# Editing a minibinder against a Bacteroidota ATPase

The target was an ATPase from Bacteroidota.

Target sequence: MIKNQAIRILITGPESTGKSVICKLLSQHFKGAIVEEYARDYIAGLNRPYLEEDLLHIAQKQMHLEDEIKKAPLVFFDTDMTVIHIWSEEKFRHTHDWILQEMHQRTYDLYLLMDVDIPWQEDEQRENPLDRDRLLKLYQKSFEERNISYHLISGQTNTRLKNAIKIVEDFLNGIR

Starting minibinder: SAEEKKDFFKNLFEFFGLRNEEVDRKIDEIVDEYERTGDKDEFYRAFEELMKDDATPDQFELMEFLSDSYLQ

Co-folded model of the target and the binder:
Amino acid sequence: MIKNQAIRILITGPESTGKSVICKLLSQHFKGAIVEEYARDYIAGLNRPYLEEDLLHIAQKQMHLEDEIKKAPLVFFDTDMTVIHIWSEEKFRHTHDWILQEMHQRTYDLYLLMDVDIPWQEDEQRENPLDRDRLLKLYQKSFEERNISYHLISGQTNTRLKNAIKIVEDFLNGIR
Amino acid sequence: SAEEKKDFFKNLFEFFGLRNEEVDRKIDEIVDEYERTGDKDEFYRAFEELMKDDATPDQFELMEFLSDSYLQ
């Protein structure tokens, strides 16, 4: 009998990779709960550049949202603390210890990292502080330094979703 | 659960880059009709018609594959 631990699947990666929509589609296909990324709406609502304290607020809210999902057997997470750490180091050359601690303590059972090989272009009005290719390399470095195994999800639109579905399906079948 | 189906297909069409107001209305109509009739053949025929001019065959096949779990 399978006992009570939620299966935690992380979907993460740079913007414009289909990350958030793929996370939604995976949660719907596999009938799992979803924790959506809080940062996008919070930052969009600021009428000023974000500060280091905004990143701490985002991190605390994101972890609170993760903690509210206590009884679901399968949960899909749209991003984790890794990106907040990257943003904080890039803009402020510092990261609050609380964020670092949560980043190292929170583990997921499956890590999906969205590749930047998709050519689809979106709206330019939102500036990214980082080039997508550079952000991807920072994700990979962070996971590798923490000895986290991850799957890089590549391919064009349809293939990308199919690859993500296959990896999740194989993982779930392997732990039955 | 009609609303869950509608939300899923709207997200899928958004992923395909095919979502707009008319597509959303058509998705609502197709799902509502399926909820009334249970007719899977008409469901897939309606989606095939919706997608025929703008979607690739691979996108339609993916939609069919994902839909099986929602039509049970």

Nothing was measured at the bench: the structures and binding effects were all computed predictions.

## Mutant 1: p.Phe15His + p.Ile30Ala

With p.Phe15His + p.Ile30Ala, predicted binding was much weaker than for the starting design, which remained the template, the best design so far. Phe15, on binder helix 1, had nestled among target Val21, Ile22, Leu25, Thr157 and Leu161, while binder Ile30 had no consistent contact. The mutant could not be placed reliably. Polar histidine probably suited that greasy patch poorly, though the alanine may also have loosened the fold.

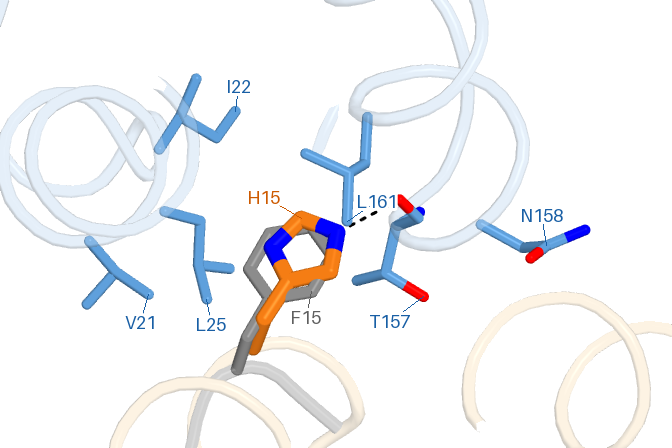
The p.Phe15His edit, old side chain gray and new orange, with target residues including Val21, Leu25 and Leu161 in blue. Each close-up shows one of several predicted models, with close polar atoms joined by dashes; the text follows the consensus of the predictions, so the two can differ.

## Mutant 2: p.Leu62Phe + p.Tyr70Leu

The helix 4 pair p.Leu62Phe + p.Tyr70Leu was predicted to weaken binding. Phe62 kept leucine's contacts with target Asn158 and Lys162 and added Leu161, but Leu70 lost tyrosine's hydrogen bond to the target Gln28 backbone. Binder Asp7 and Leu66 also let go of target Gln28 and His29, respectively. The losses apparently outweighed the extra packing.

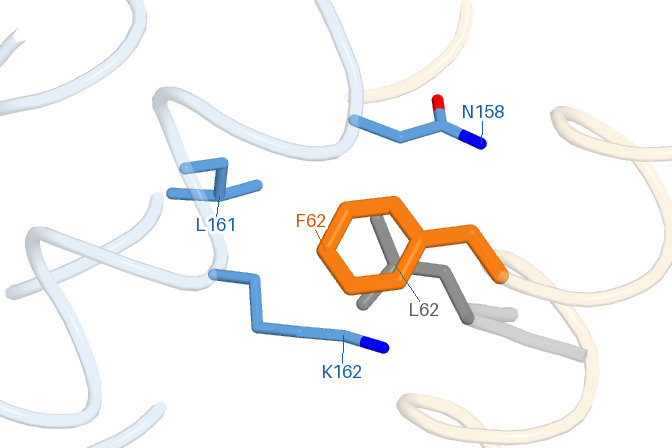
The p.Leu62Phe edit beside target Asn158, Leu161 and Lys162.

## Mutant 3: p.Phe65Tyr + p.Ser67Ala

Predicted binding was stronger with p.Phe65Tyr + p.Ser67Ala, and this mutant became the template. On helix 4, Tyr65 rested against target His29, where phenylalanine had made no consistent contact; position 67 had none before or after. Binder Asn11 also reached target Lys24, while binder Tyr70 lost its Gln28 hydrogen bond. The new ring contact plausibly helped, but neither edit was tested alone.

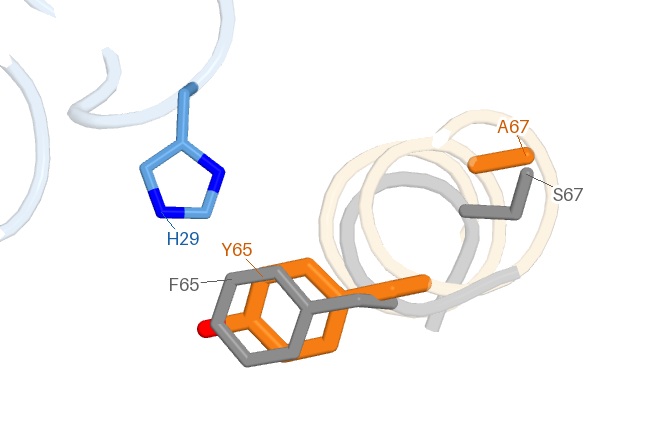
The p.Phe65Tyr + p.Ser67Ala edits with target His29.

## Mutant 4: p.Phe16Met

On its own, p.Phe16Met made the design less likely to bind, by the model. Both side chains only grazed target Asn158, although nearby binder Glu14 lost contact with target Val21. The rigid ring may have braced helix 1 better than flexible methionine did.

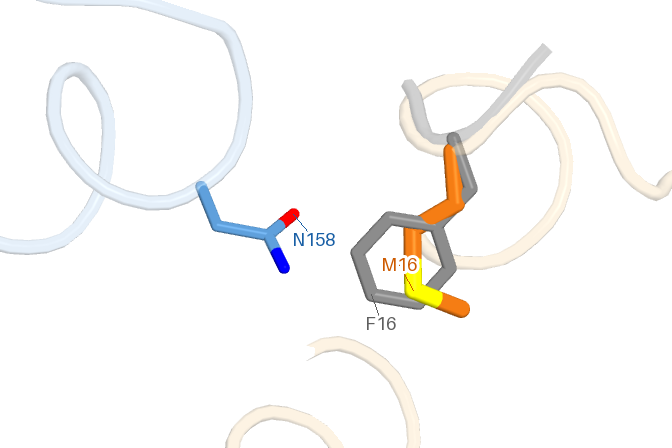
The p.Phe16Met edit near target Asn158.

## Mutant 5: p.Glu14Asp + p.Tyr70Ala

Shortening two side chains through p.Glu14Asp + p.Tyr70Ala weakened predicted binding. Glu14 had lain against target Val21, which aspartate scarcely reached. Ala70 gave up tyrosine's packing against target Gln28 and a backbone hydrogen bond to target Lys31. New contacts from helix 4 to target Leu161 and Ile165 apparently did not compensate.

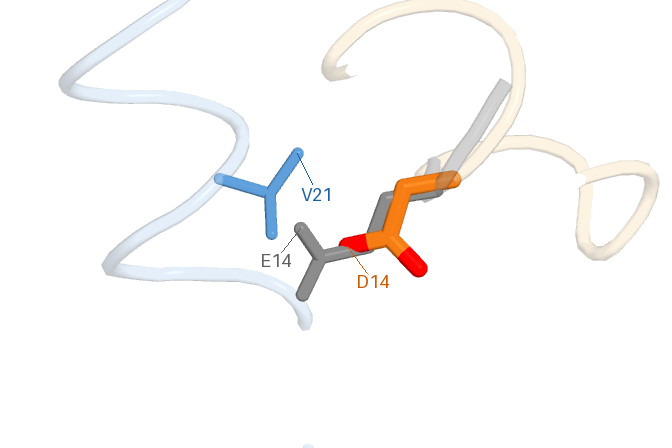
The p.Glu14Asp edit beside target Val21.

## Mutant 6: p.Asn11Trp + p.Phe16His

The model rated p.Asn11Trp + p.Phe16His far less likely to bind. Binder Asn11 had touched target Lys24 and Leu25 and hydrogen-bonded to Gln28, but the mutant had no dependable bound arrangement. Tryptophan may have been too bulky there, and histidine may have disturbed packing around position 16.

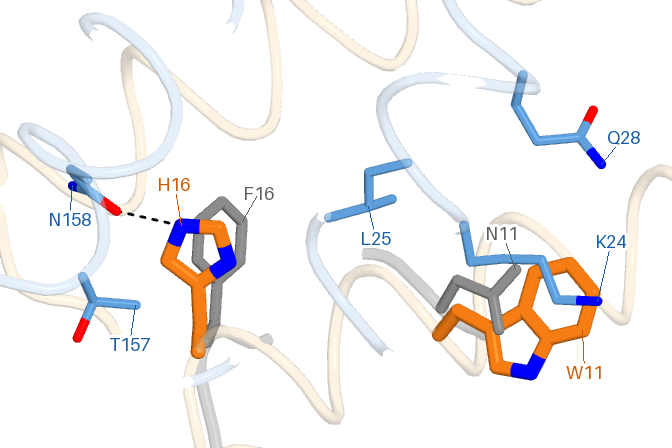
The p.Asn11Trp + p.Phe16His edits with target Lys24, Leu25, Gln28, Thr157 and Asn158.

## Mutant 7: p.Glu14Ile + p.Phe15Gln

Predicted binding fell sharply with p.Glu14Ile + p.Phe15Gln. Both original residues had touched target Val21, and without them the binder's placement was uncertain. As in mutant 1, a polar replacement for Phe15 in the hydrophobic patch was the likely cause, though again it was not isolated.

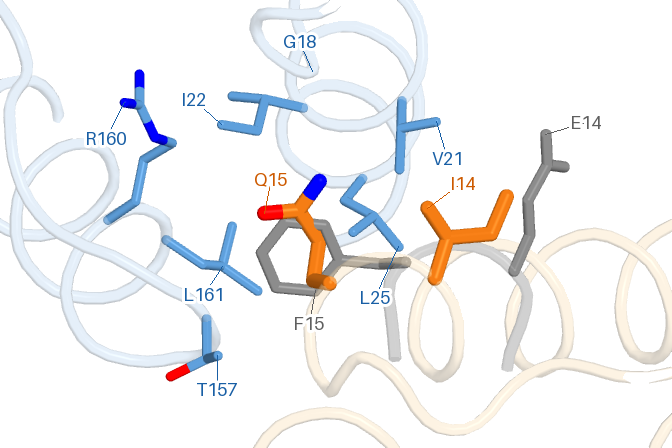
The p.Glu14Ile + p.Phe15Gln edits among target residues including Val21, Ile22, Leu25 and Leu161.

## Mutant 8: p.Glu4Arg + p.Leu66Phe

Together, p.Glu4Arg + p.Leu66Phe were predicted to weaken binding greatly. Phe66 kept target His29 and added Leu161 and Ile165. Target Gln28, however, lost its faint contact with binder position 4 and its hydrogen bond with binder Asp7, while binder Tyr70 traded packing there for a bond to the backbone. The larger ring or the charge reversal may have shifted the binder unfavorably.

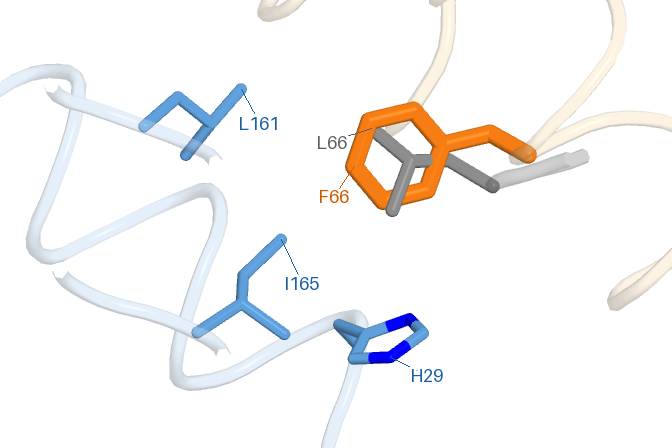
The p.Leu66Phe edit with target His29, Leu161 and Ile165.

## Mutant 9: p.Asn11Ser + p.Asp58Asn

The combination p.Asn11Ser + p.Asp58Asn was much less likely to bind, according to the model, and gave no trustworthy complex. Asp58, on binder helix 4, had made a backbone hydrogen bond to target Asn158, which asparagine could in principle preserve. That cast suspicion on Ser11, perhaps too short to engage target Lys24, Leu25 and Gln28.

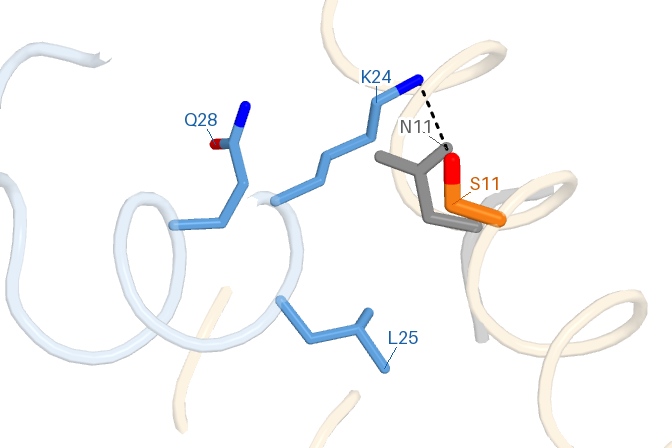
The p.Asn11Ser edit facing target Lys24, Leu25 and Gln28.

## Mutant 10: p.Phe8Asn + p.Tyr65Phe

With p.Phe8Asn + p.Tyr65Phe, predicted binding was far weaker. Phe8 had covered target Leu25 and Gln28; Asn8 touched and hydrogen-bonded to Gln28 but left Leu25. Binder Asp7 and Asn11 both lost their Gln28 bonds. Since Phe65 still met target His29, losing the hydrophobic ring at position 8 seemed the likelier cause.

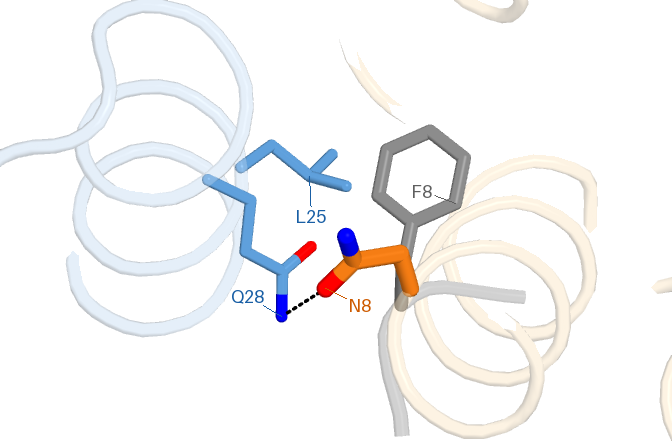
The p.Phe8Asn edit beside target Leu25 and Gln28.

## Mutant 11: p.Asp7Glu

The single edit p.Asp7Glu was predicted to weaken binding. Aspartate had hydrogen-bonded from helix 1 to target Gln28, whereas glutamate merely brushed it. With the charge unchanged, the extra methylene probably put the carboxylate out of position.

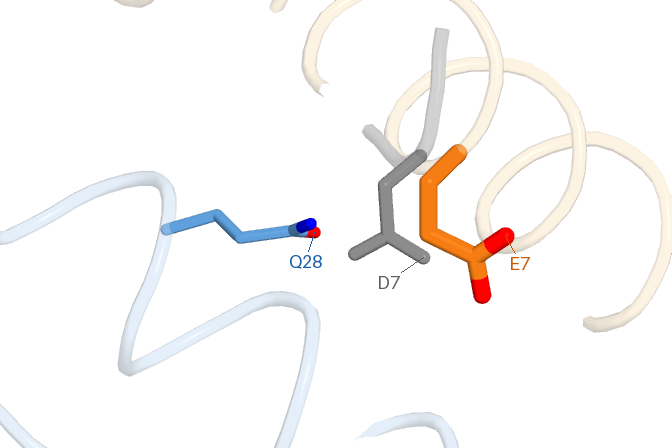
The p.Asp7Glu edit near target Gln28.

## Mutant 12: p.Phe43Leu + p.Asp58Ser

Predicted binding became much stronger with p.Phe43Leu + p.Asp58Ser, and both edits entered the template. Ser58 kept the backbone hydrogen bond to target Asn158 and added one through its hydroxyl. Position 43, on binder helix 3, had no consistent target contact in either form. The gain could have come from the new bond, from altered packing within the binder, or from both.

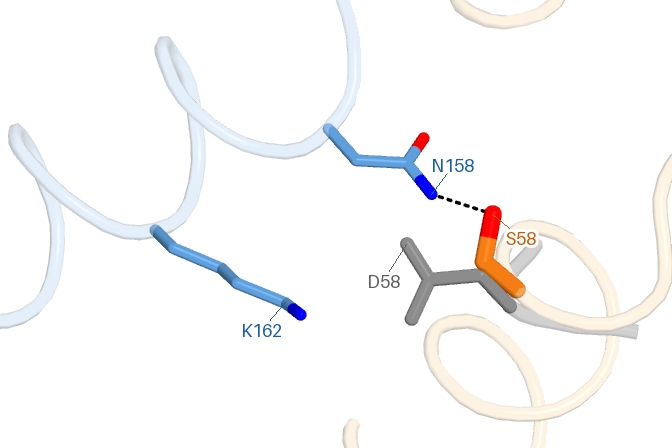
The p.Asp58Ser edit with target Asn158 and Lys162.

## Mutant 13: p.Phe8Gln + p.Asn11Tyr

By the model, p.Phe8Gln + p.Asn11Tyr left the design far less likely to bind. Both original residues had engaged target Gln28, and the mutant found no reliable placement. Tyrosine may have crowded the site that Asn11 filled, while glutamine removed hydrophobic surface one helical turn away.

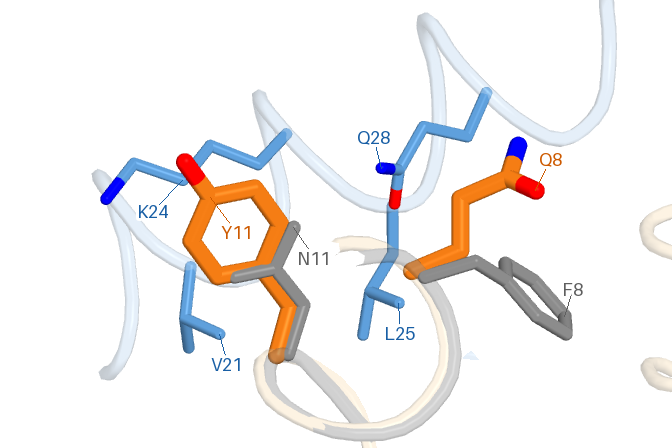
The p.Phe8Gln + p.Asn11Tyr edits laid onto the template's pose, with target Val21, Lys24, Leu25 and Gln28.

## Mutant 14: p.Gln59Asn

Alone, p.Gln59Asn was predicted to strengthen binding, and it joined the template. Glutamine had only skimmed target Asn158, whereas the shorter asparagine hydrogen-bonded to it, suggesting a better-placed amide. Binder Phe15 also gained contact with Asn158, and binder Tyr65 regained target His29, although Ser58 lost its backbone bond to the target.

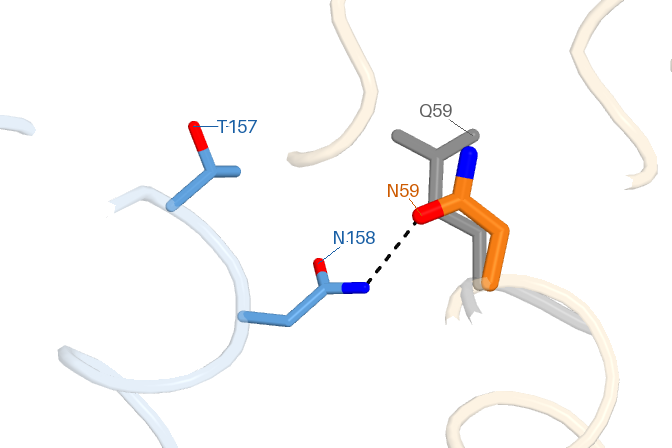
The p.Gln59Asn edit beside target Thr157 and Asn158.

## Mutant 15: p.Asp7Glu + p.Phe15Val

The pair p.Asp7Glu + p.Phe15Val gave much weaker predicted binding. Valine retained target Val21, Leu25 and Leu161 but missed Ile22, Thr157 and Asn158. Binder positions 7 and 11 both lost their hydrogen bonds to target Gln28. Glu7 had already been unfavorable alone, and underfilling the hydrophobic patch probably added to the cost.

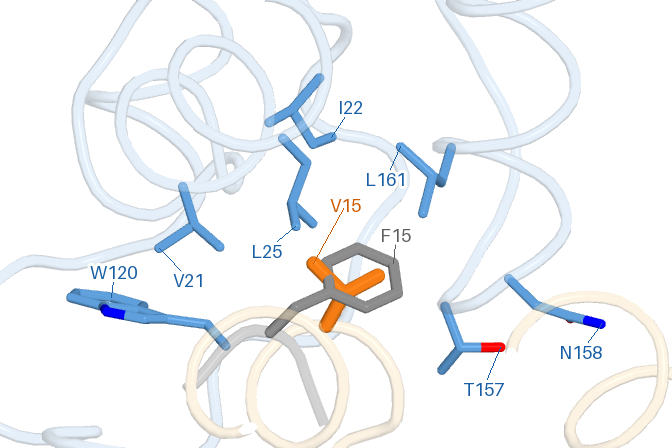
The p.Phe15Val edit among target residues including Val21, Ile22, Leu25 and Leu161.

## Mutant 16: p.Glu4Ala + p.Ser58Asp

Predicted binding was essentially unchanged by p.Glu4Ala + p.Ser58Asp, so the template stood. Ala4 dropped a marginal contact with target Gln28, while Asp58 hydrogen-bonded to target Asn158 and formed a salt bridge with Lys162. Serine therefore seemed dispensable in this background, a reason not to credit it alone for mutant 12.

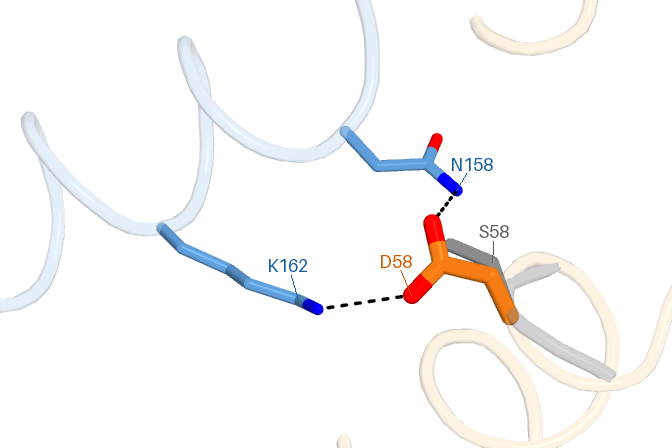
The p.Ser58Asp edit with target Asn158 and Lys162.

## What the predictions favored

The best design was mutant 14, carrying p.Phe43Leu + p.Asp58Ser + p.Gln59Asn + p.Phe65Tyr + p.Ser67Ala. Its interface was confidently modelled, and its predicted binding was much stronger than the starting design's.

Final minibinder: SAEEKKDFFKNLFEFFGLRNEEVDRKIDEIVDEYERTGDKDELYRAFEELMKDDATPSNFELMEYLADSYLQ

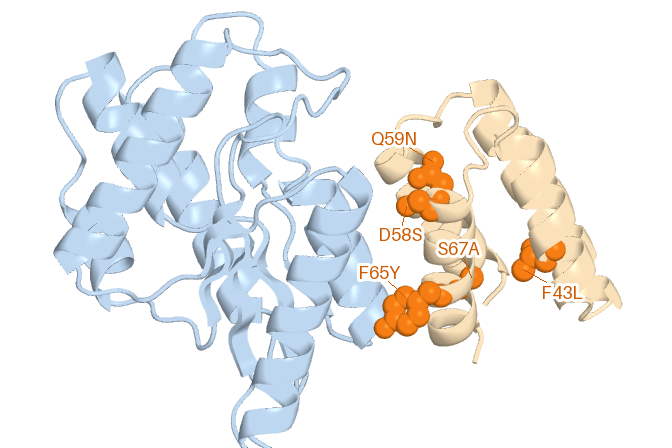
The final complex, with the target pale blue, the binder pale orange and side chains differing from the start as orange spheres.

On binder helix 1, the predictions favored large hydrophobic rings: Phe15 in the target patch around Val21, Ile22, Leu25 and Leu161, and Phe8 over target Leu25 and Gln28. Short polar side chains at binder Asp7 and Asn11 supplied hydrogen bonds to Gln28. Binder Glu14 was long enough to reach target Val21, and binder Phe16 was preferred to methionine despite minimal contact.

On helix 4, they favored small hydrogen-bonding partners for target Asn158: Asn59, with serine or aspartate at 58. Binder Leu62 lay against target Asn158 and Lys162, binder Tyr65 and Leu66 against target His29, and binder Tyr70 against target Gln28.

The predictions argued against lengthening Asp7. With less certainty, because the edits came in pairs, they also disfavored polar or smaller residues at binder positions 8 and 15, resizing Asn11, enlarging Leu62 or Leu66, and removing the Tyr70 ring. Added packing elsewhere never improved predicted binding when Asp7's hydrogen bond to target Gln28 was lost.